# Mutating a minibinder against a DUF222 domain-containing protein

The target is a DUF222 domain-containing protein from Actinomycetota.

Target sequence: MFSDAPPAADDNGMLELLGERKLAGELFNITWDYLAMQSRTPAQDDSMIHAAHASRWHWGKVGGAEQWAIGDWLCSRVYAVLGRGDQSLYHAQRCLAVCEEYEIGSFVPASAHEALARAHAVRGDMDAARAERNLAYGAAIDLDDDDRGVIEADLATVPITE

Starting minibinder sequence: MFEDLTPESQEKLRELIKSWFKAPRYFSEGEFEKNERVVFEIAEEDGISPAEVIRIARAKHDQ

Structure prediction before any mutation:
């Protein structure tokens, strides 16, 4: 289950959940601050992992399917950068599963395939990585220029070798 | 219910849904604050709680 959170609370609980929504977005950005660092200490690696999972957890409580999916996408990216291909793959698969179950029609399905490509590449399975990269391109064809450009930039960084 | 909202609130809610449940790509504090303000505007106009606004938005989004 991609969201196992209790049902939304009454009016006071909903106002508290507005704060959680803000945290989910802020933690997403904090994770990217860590991802953008050229090098990290082990403590910073830990903080990056925590921030990604916390962002996903808060989206799980207050968000919708796209936000659940992108939260798992972020976890997948963090593990890929740390060389942890199996954990990266687990979260990329969760991202895609949400996209399929809820028939998400935004950029997120293309990002799910990009995350799968990256996870497979980190695991050394280059045939699977190439297949997922092709699926990501396919899912990106009809996106607007801004969204397609972001997907293509992400795909360019997938560590596929011959 | 979405149908019970004023026409102005219905339009605001349709626009809100486009960003409220959207996956973050460019998280912006200003965008979040704008979306929260719209929730409170609908709540005030229609005499319902902010929680009810979000419940209606989620139900409409899931249709």
């Amino acid at each position: 289950m991609f969201s196992d959170a209790p049902p939304a609370a009454d009016d006071n609980g909903m106002l508290e959940l507005l704060g959680e929504r803000k945290l989910a977005g802020e933690l997403f950005n904090i994770t990217w601050d860590y991802l953008a660092m050229q090098s990290r200490t082990p403590a910073q690696d830990d903080s990056m992992i925590h921030a990604a999972h916390a962002s996903r957890w808060h989206w799980g409580k207050v968000g919708g399917a796209e936000q659940w999916a992108i939260g798992d996408w972020l976890c997948s990216r963090v593990y890929a950068v740390l060389g942890r291909g199996d954990q990266s793959l687990y979260h990329a698969q969760r991202c895609l599963a949400v996209c399929e179950e809820y028939e998400i029609g935004s950029f997120v399905p293309a990002s799910a395939h990009e995350a799968l490509a990256r996870a497979h590449a980190v695991r050394g399975d280059m045939d699977a990585a190439r297949a997922e990269r092709n699926l990501a391109y396919g899912a990106a064809i009809d996106l607007d220029d801004d969204d397609r450009g972001v997907i293509e930039a992400d795909l360019a960084t997938v560590p596929i070798t011959e | 219910m979405f149908e019970d909202l004023t026409p102005e609130s219905q339009e605001k809610l349709r626009e809100l849904i486009k960003s409220w449940f959207k996956a973050p790509r460019y998280f912006s504090e200003g965008e979040f604050e704008k979306n929260e303000r719209v929730v409170f505007e609908i709540a005030e106009e229609d005499g319902i709680s902010p929680a009810e606004v979000i419940r209606i938005a989620r139900a409409k989004h899931d249709q």

The structures and binding effects described here, however plausible, are computed predictions rather than measurements.

## Round 1: Trp20Asp

Is Trp20Asp predicted to improve on the starting design, our reference until something beats it? No, it is a step backward. Trp20, in the binder's first helix, lies against the target's Leu18 and Arg21 and makes backbone hydrogen bonds to Arg21 and Gln67. With aspartate, the binder has no reliable placement on the target. A short, charged side chain probably cannot replace the broad indole ring against leucine and the carbon stem of arginine.

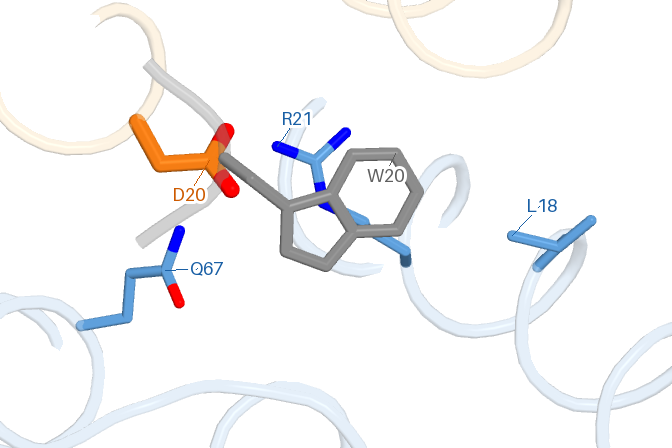
Trp20Asp laid onto the earlier design's pose, with the old side chain in gray, the new one in orange and the target's Leu18, Arg21 and Gln67 in blue. Each close-up shows one of several predicted models, with close polar atoms joined by dashes; the text follows the consensus of the predictions, so the two can differ.

## Round 2: Glu52Arg

What's the verdict on Glu52Arg? Neutral: predicted binding is about the same. Position 52, in the binder's third helix, has no lasting contact with the target as either residue, which may be why reversing its charge matters so little. Elsewhere, the binder's Phe27 and Phe32 pick up contacts with the target's Lys22 and Leu18, respectively, without apparent benefit. The reference stays.

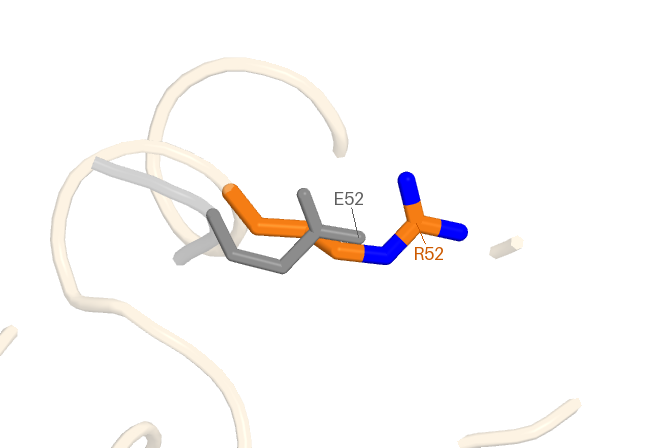
Glu52Arg, with no target residue close enough to draw.

## Round 3: Glu52Met

Is any binding penalty expected from Glu52Met? None, and no bonus either. Methionine offers a flexible, nonpolar side chain, but like glutamate it finds no steady partner on the target, so there seems to be nothing for it to bury against. Glu52 remains.

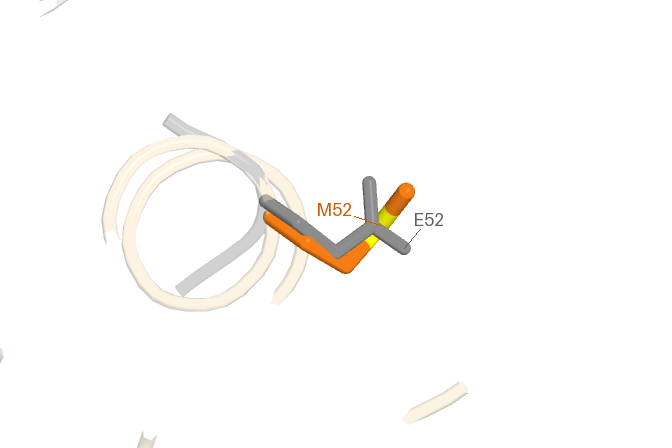
Glu52Met, with no target residue in close range.

## Round 4: Arg58Ala

Does the Arg58Ala variant hold onto the target as well as the reference? No, it is predicted to hold on less well. From the binder's third helix, Arg58 hydrogen-bonds to the backbone of the target's Val62 and Gly63. Alanine has neither the reach nor the side-chain donors for this, which may explain why the binder's position becomes uncertain. Arginine is kept.

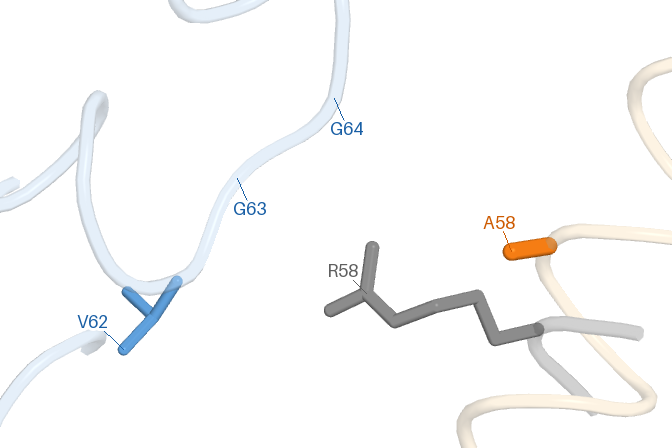
Arg58Ala beside the target's Val62, Gly63 and Gly64.

## Round 5: Arg25Gly

Is Arg25Gly likely to reinforce the interaction? No, the prediction leaves it much as it is. Arg25, in the loop after the binder's first helix, rests on the target's Phe107 and Val150 and forms a salt bridge with Asp147. Glycine gives these up and only grazes the target's Phe28 and Asn29.

The rest of the loop changes partners too. The binder's Ala23 loses the target's Ile70, but binder Pro24 meets target Gln67, and binder Tyr26 settles against target Trp32 and hydrogen-bonds to Asp33. These gains plausibly offset the losses. The reference keeps Arg25.

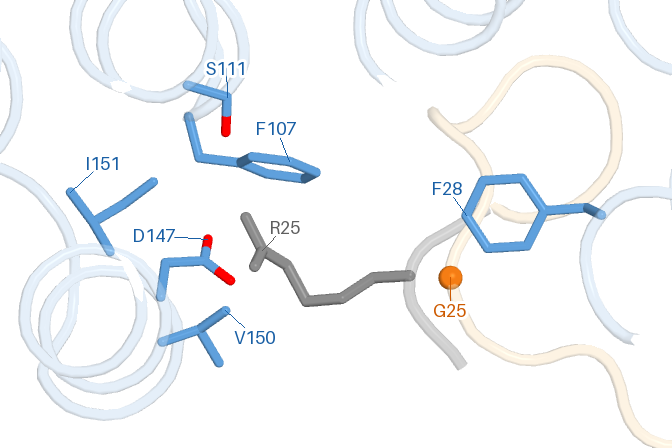
Arg25Gly with nearby target residues, including Phe28, Phe107, Asp147 and Val150.

## Round 6: Trp20Gln

How does Trp20Gln change binding? It is predicted to erode it. Glutamine is longer than aspartate and uncharged, yet it too leaves the complex without a dependable arrangement. Charge alone is therefore unlikely to explain round 1. Both results point to the loss of the large ring against the target's Leu18 and Arg21, and Trp20 stays.

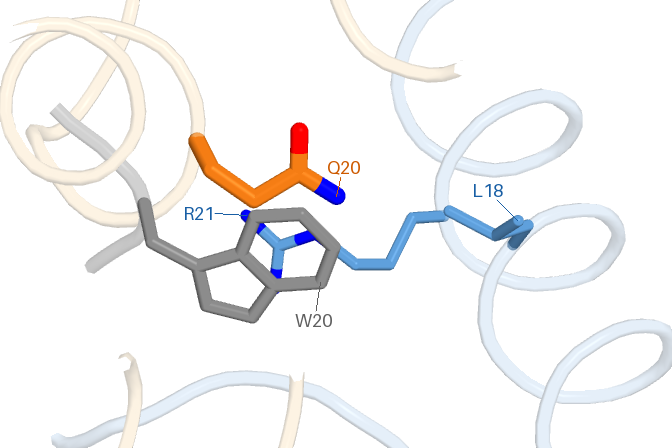
Trp20Gln next to the target's Leu18 and Arg21.

## Round 7: Phe27Met

Is Phe27Met predicted to be an improvement on the reference? No, it is a setback. In the binder's loop, Phe27 lies over the target's Gly25 and Glu26. A glycine leaves an open patch on a helix, which a flat ring can cover well. Methionine is also nonpolar, but gives no convincing bound structure, suggesting that shape matters here. The mutation is dropped.

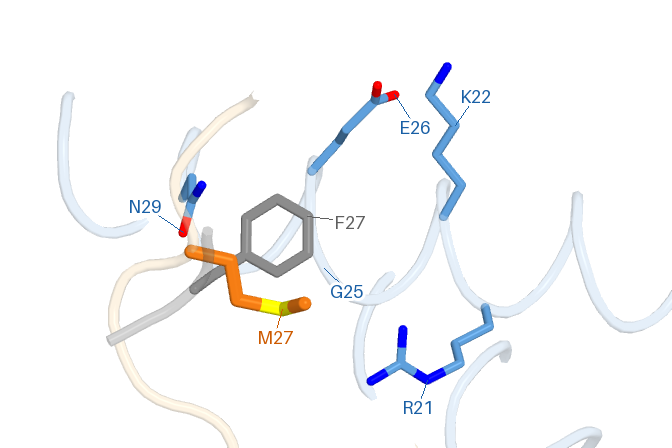
Phe27Met among the target's Arg21, Lys22, Gly25, Glu26 and Asn29.

## Round 8: Asp62Leu

What's the verdict on Asp62Leu? Neutral, with computed binding essentially unchanged. Position 62 is near the end of the binder's third helix, where neither side chain steadily engages the target. The extra contacts from round 2 return, binder Phe27 with target Lys22 and binder Phe32 with target Leu18, again without a clear gain. Asp62 remains.

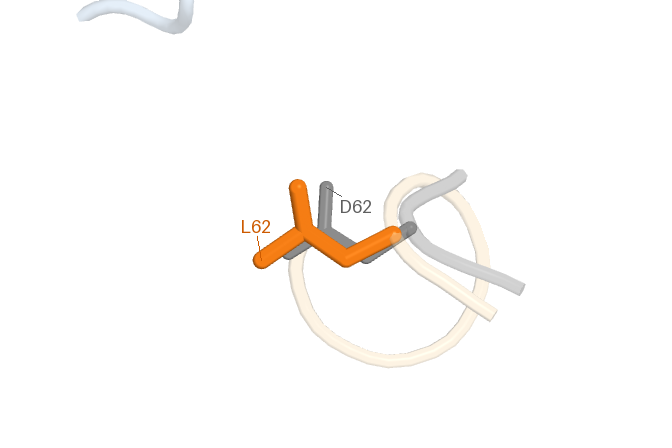
Asp62Leu, with no target residue near enough to show.

## Round 9: Phe21Val

Any binding penalty from Phe21Val? Yes, a penalty is predicted. Phe21, in the binder's first helix, only brushes the target's Gly64, Glu66 and Gln67, yet with valine the binder cannot be placed with confidence. Such light contacts do not explain the result. The ring may support the binder's own fold, or the branched valine may suit the helix poorly. Phe21 is retained.

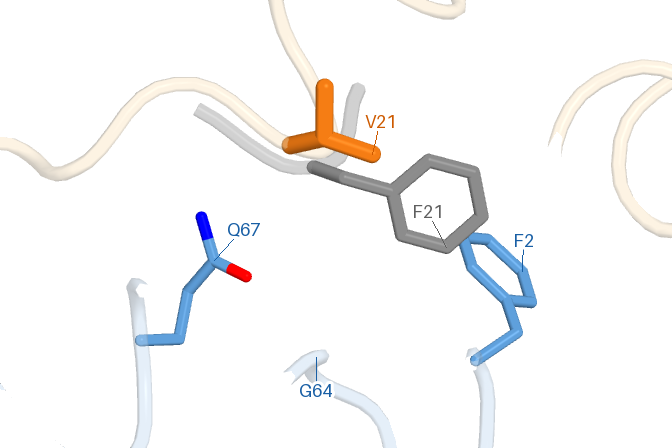
Phe21Val near the target's Phe2, Gly64 and Gln67.

## Round 10: Glu52Ala

Does the Glu52Ala variant hold on as well as before? Yes, about as well, according to the prediction. Alanine makes no persistent target contact either. With acidic, basic, long nonpolar and small side chains all faring alike, binder position 52 looks tolerant. The reference is still the starting design.

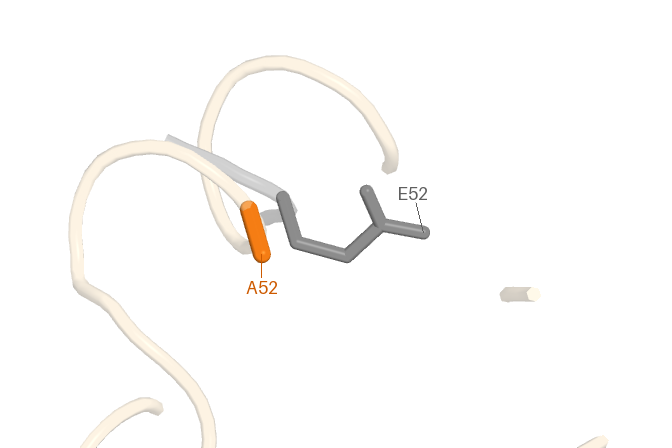
Glu52Ala, with no target residue close by.

## Round 11: Ala23Gln and Phe27Met

Are Ala23Gln and Phe27Met together likely to reinforce the interaction? No, they are predicted to undermine it. The binder's loop residue Ala23 nestles among the target's Glu66, Ile70 and Phe107, with a backbone hydrogen bond to Glu66, while binder Phe27 covers target Gly25 and Glu26. The double mutant has no well-defined binding position and is set aside. Glutamine might crowd alanine's niche, but Phe27Met is unfavorable alone, so the effect of Ala23Gln is unresolved.

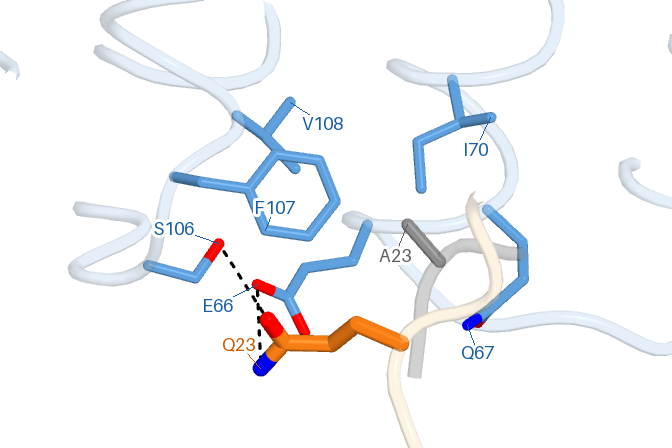
Ala23Gln with surrounding target residues, including Glu66, Gln67, Ile70 and Phe107.

## Round 12: Arg25Leu and Arg58Gln

What do Arg25Leu and Arg58Gln do to binding? They weaken it in the prediction, and the binder's placement becomes doubtful. Leucine could in principle lie against the target's Phe107 and Val150, but cannot form the salt bridge to Asp147. Glutamine may be too short to reach the target backbone at Val62 and Gly63. Rounds 4 and 5 make position 58 the likelier cause, though this pair cannot establish that. Both arginines stay.

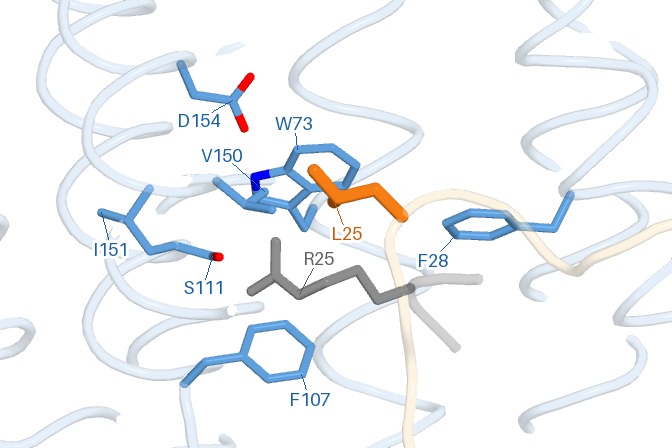
Arg25Leu among target residues including Phe28, Trp73, Phe107 and Val150.

## Round 13: Lys22Tyr

Is Lys22Tyr predicted to do better than the reference? Yes, it is an improvement. This binder loop position keeps its backbone hydrogen bond to the target's Gln67, and the changes occur around it. Binder Trp20 gains contact with target Leu17, while target Trp32 acquires a backbone hydrogen bond from binder Arg25 and packing from binder Tyr26. In exchange, binder Ala23 leaves target Phe107, and binder Pro24 leaves target Phe28 and Ile70.

Tyrosine may therefore help indirectly, by changing how the loop sits. This variant becomes the reference.

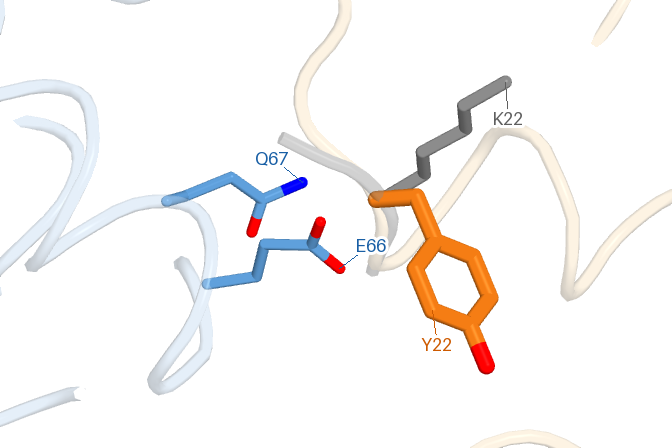
Lys22Tyr beside the target's Glu66 and Gln67.

## Round 14: Ala51Ser

What's the verdict on Ala51Ser? Neutral: modelled binding hardly moves. Ala51, in the binder's third helix, is only in glancing contact with the target's Met14 in this reference. Serine skims both Met14 and the target's Asp10, and its hydroxyl appears to find no firm partner. The reference is unchanged.

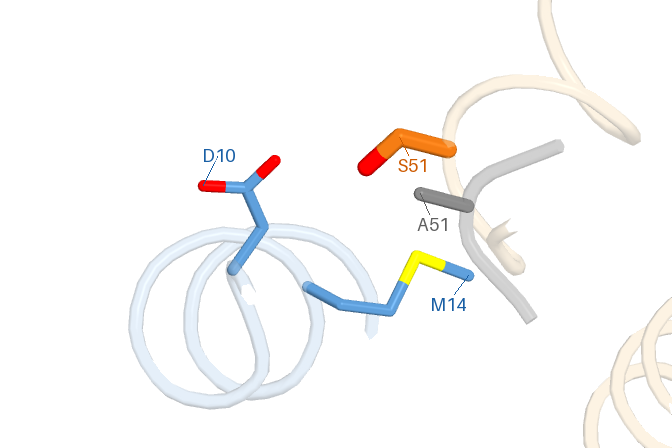
Ala51Ser near the target's Asp10 and Met14.

## Round 15: Glu31Gln and Val39Ile

Is there a binding penalty from Glu31Gln with Val39Ile? None; the pair brings a large predicted bonus. Both lie in the binder's second helix. Position 31 has no steady target contact before or after, while position 39 trades a light touch on the target's Met14 for one on Leu18. Next door, binder Phe40 gains packing against target Met14 and Leu15, although binder Asn35 loses a hydrogen bond to target Arg21.

The larger isoleucine may help seat the helix on this nonpolar patch, and removing a negative charge may suit an acidic target. Neither mutation is tested alone, so neither can take the credit. Both enter the reference alongside Tyr22.

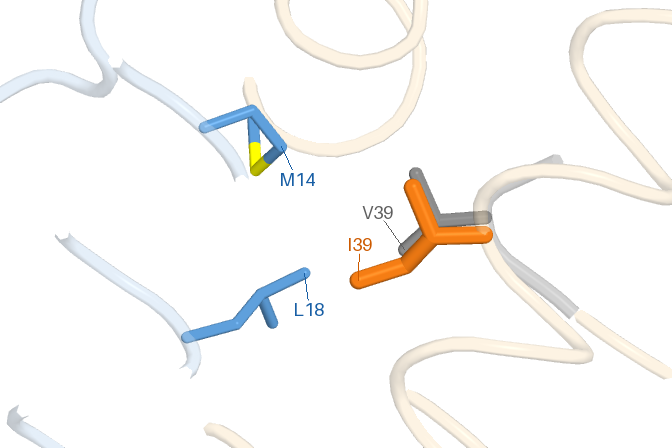
Val39Ile with the target's Met14 and Leu18.

## Round 16: Ala51Ser

With Ala51Ser added to this reference, does the binder hold on as well as before? Yes, and it is predicted to hold even better. Binder Ala51 now sits against the target's Pro7, and serine instead meets Ala8, in a target loop. No new hydrogen bond appears, and this small shift does not clearly explain the gain. Since the same mutation is neutral in round 14, its value seems to depend on the changes in the second helix. Ser51 is carried forward.

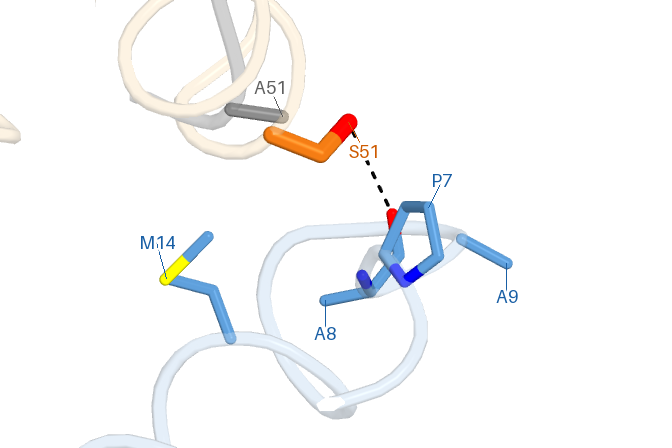
Ala51Ser alongside the target's Pro7, Ala8, Ala9 and Met14.

## Round 17: Ser19Val and Asn35Glu

Are Ser19Val and Asn35Glu likely to strengthen the interaction? No, they are expected to weaken it. In the binder's first helix, position 19 goes from scarcely meeting the target's Arg21 to making a backbone hydrogen bond with it. In the second helix, Glu35 forms a salt bridge to the same arginine, where Asn35 has no steady partner.

Elsewhere, binder Tyr22 swaps target Glu66 for Phe107, and binder Phe27 gains target Asn29. However, binder Phe32 loses target Trp59, and binder Glu33 comes close to the target's similarly charged Glu26. Lost packing and repulsion may outweigh the new polar bonds, though the two mutations' effects cannot be separated. Neither is kept.

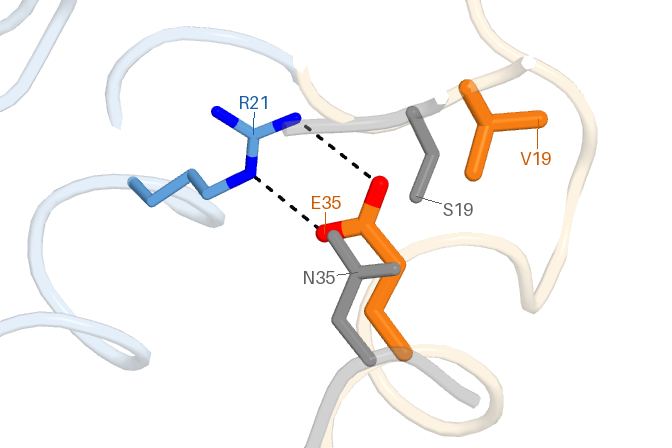
Ser19Val and Asn35Glu around the target's Arg21.

## What this target wants from a binder

The best design is the one from round 16. It carries Lys22Tyr, Glu31Gln, Val39Ile and Ala51Ser, has a confidently modelled interface, and is predicted to bind far better than the start.

Final sequence: MFEDLTPESQEKLRELIKSWFYAPRYFSEGQFEKNERVIFEIAEEDGISPSEVIRIARAKHDQ

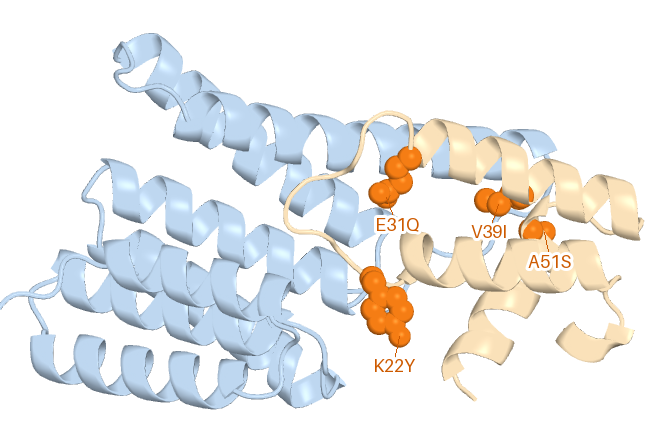
The final complex, with the target in pale blue, the binder in pale orange and the side chains that differ from the start as orange spheres.

The predictions favor aromatic side chains along the target helix that runs through Met14, Leu18 and Gly25. The clearest cases are binder Trp20, against target Leu17, Leu18 and Arg21, and binder Phe27, against target Gly25, Phe28 and Trp59. The binder's Phe32, Phe40, Pro50 and Ile54 extend this nonpolar surface, and its Glu33 forms a salt bridge with target Lys22, though none of these is tested by mutation.

In the binder's loop, tyrosine is preferred to lysine at 22. Tyr22, the small Ala23 and Arg25 make backbone hydrogen bonds to the target's Gln67, Glu66 and Trp32, respectively, while binder Tyr26 engages target Asn29, Trp32 and Asp33. In the binder's helices, the predictions favor Gln31 with Ile39, and a small, polar Ser51 once that pair is present.

The predictions argue against smaller polar residues at binder position 20, methionine at 27, valine at 21 and alanine at 58, even though Phe21 and Arg58 are not among the final design's main contacts. They also disfavor Val19 with Glu35, despite the added polar bonds, and show no gain from the changes tried at 52 and 62, away from the interface.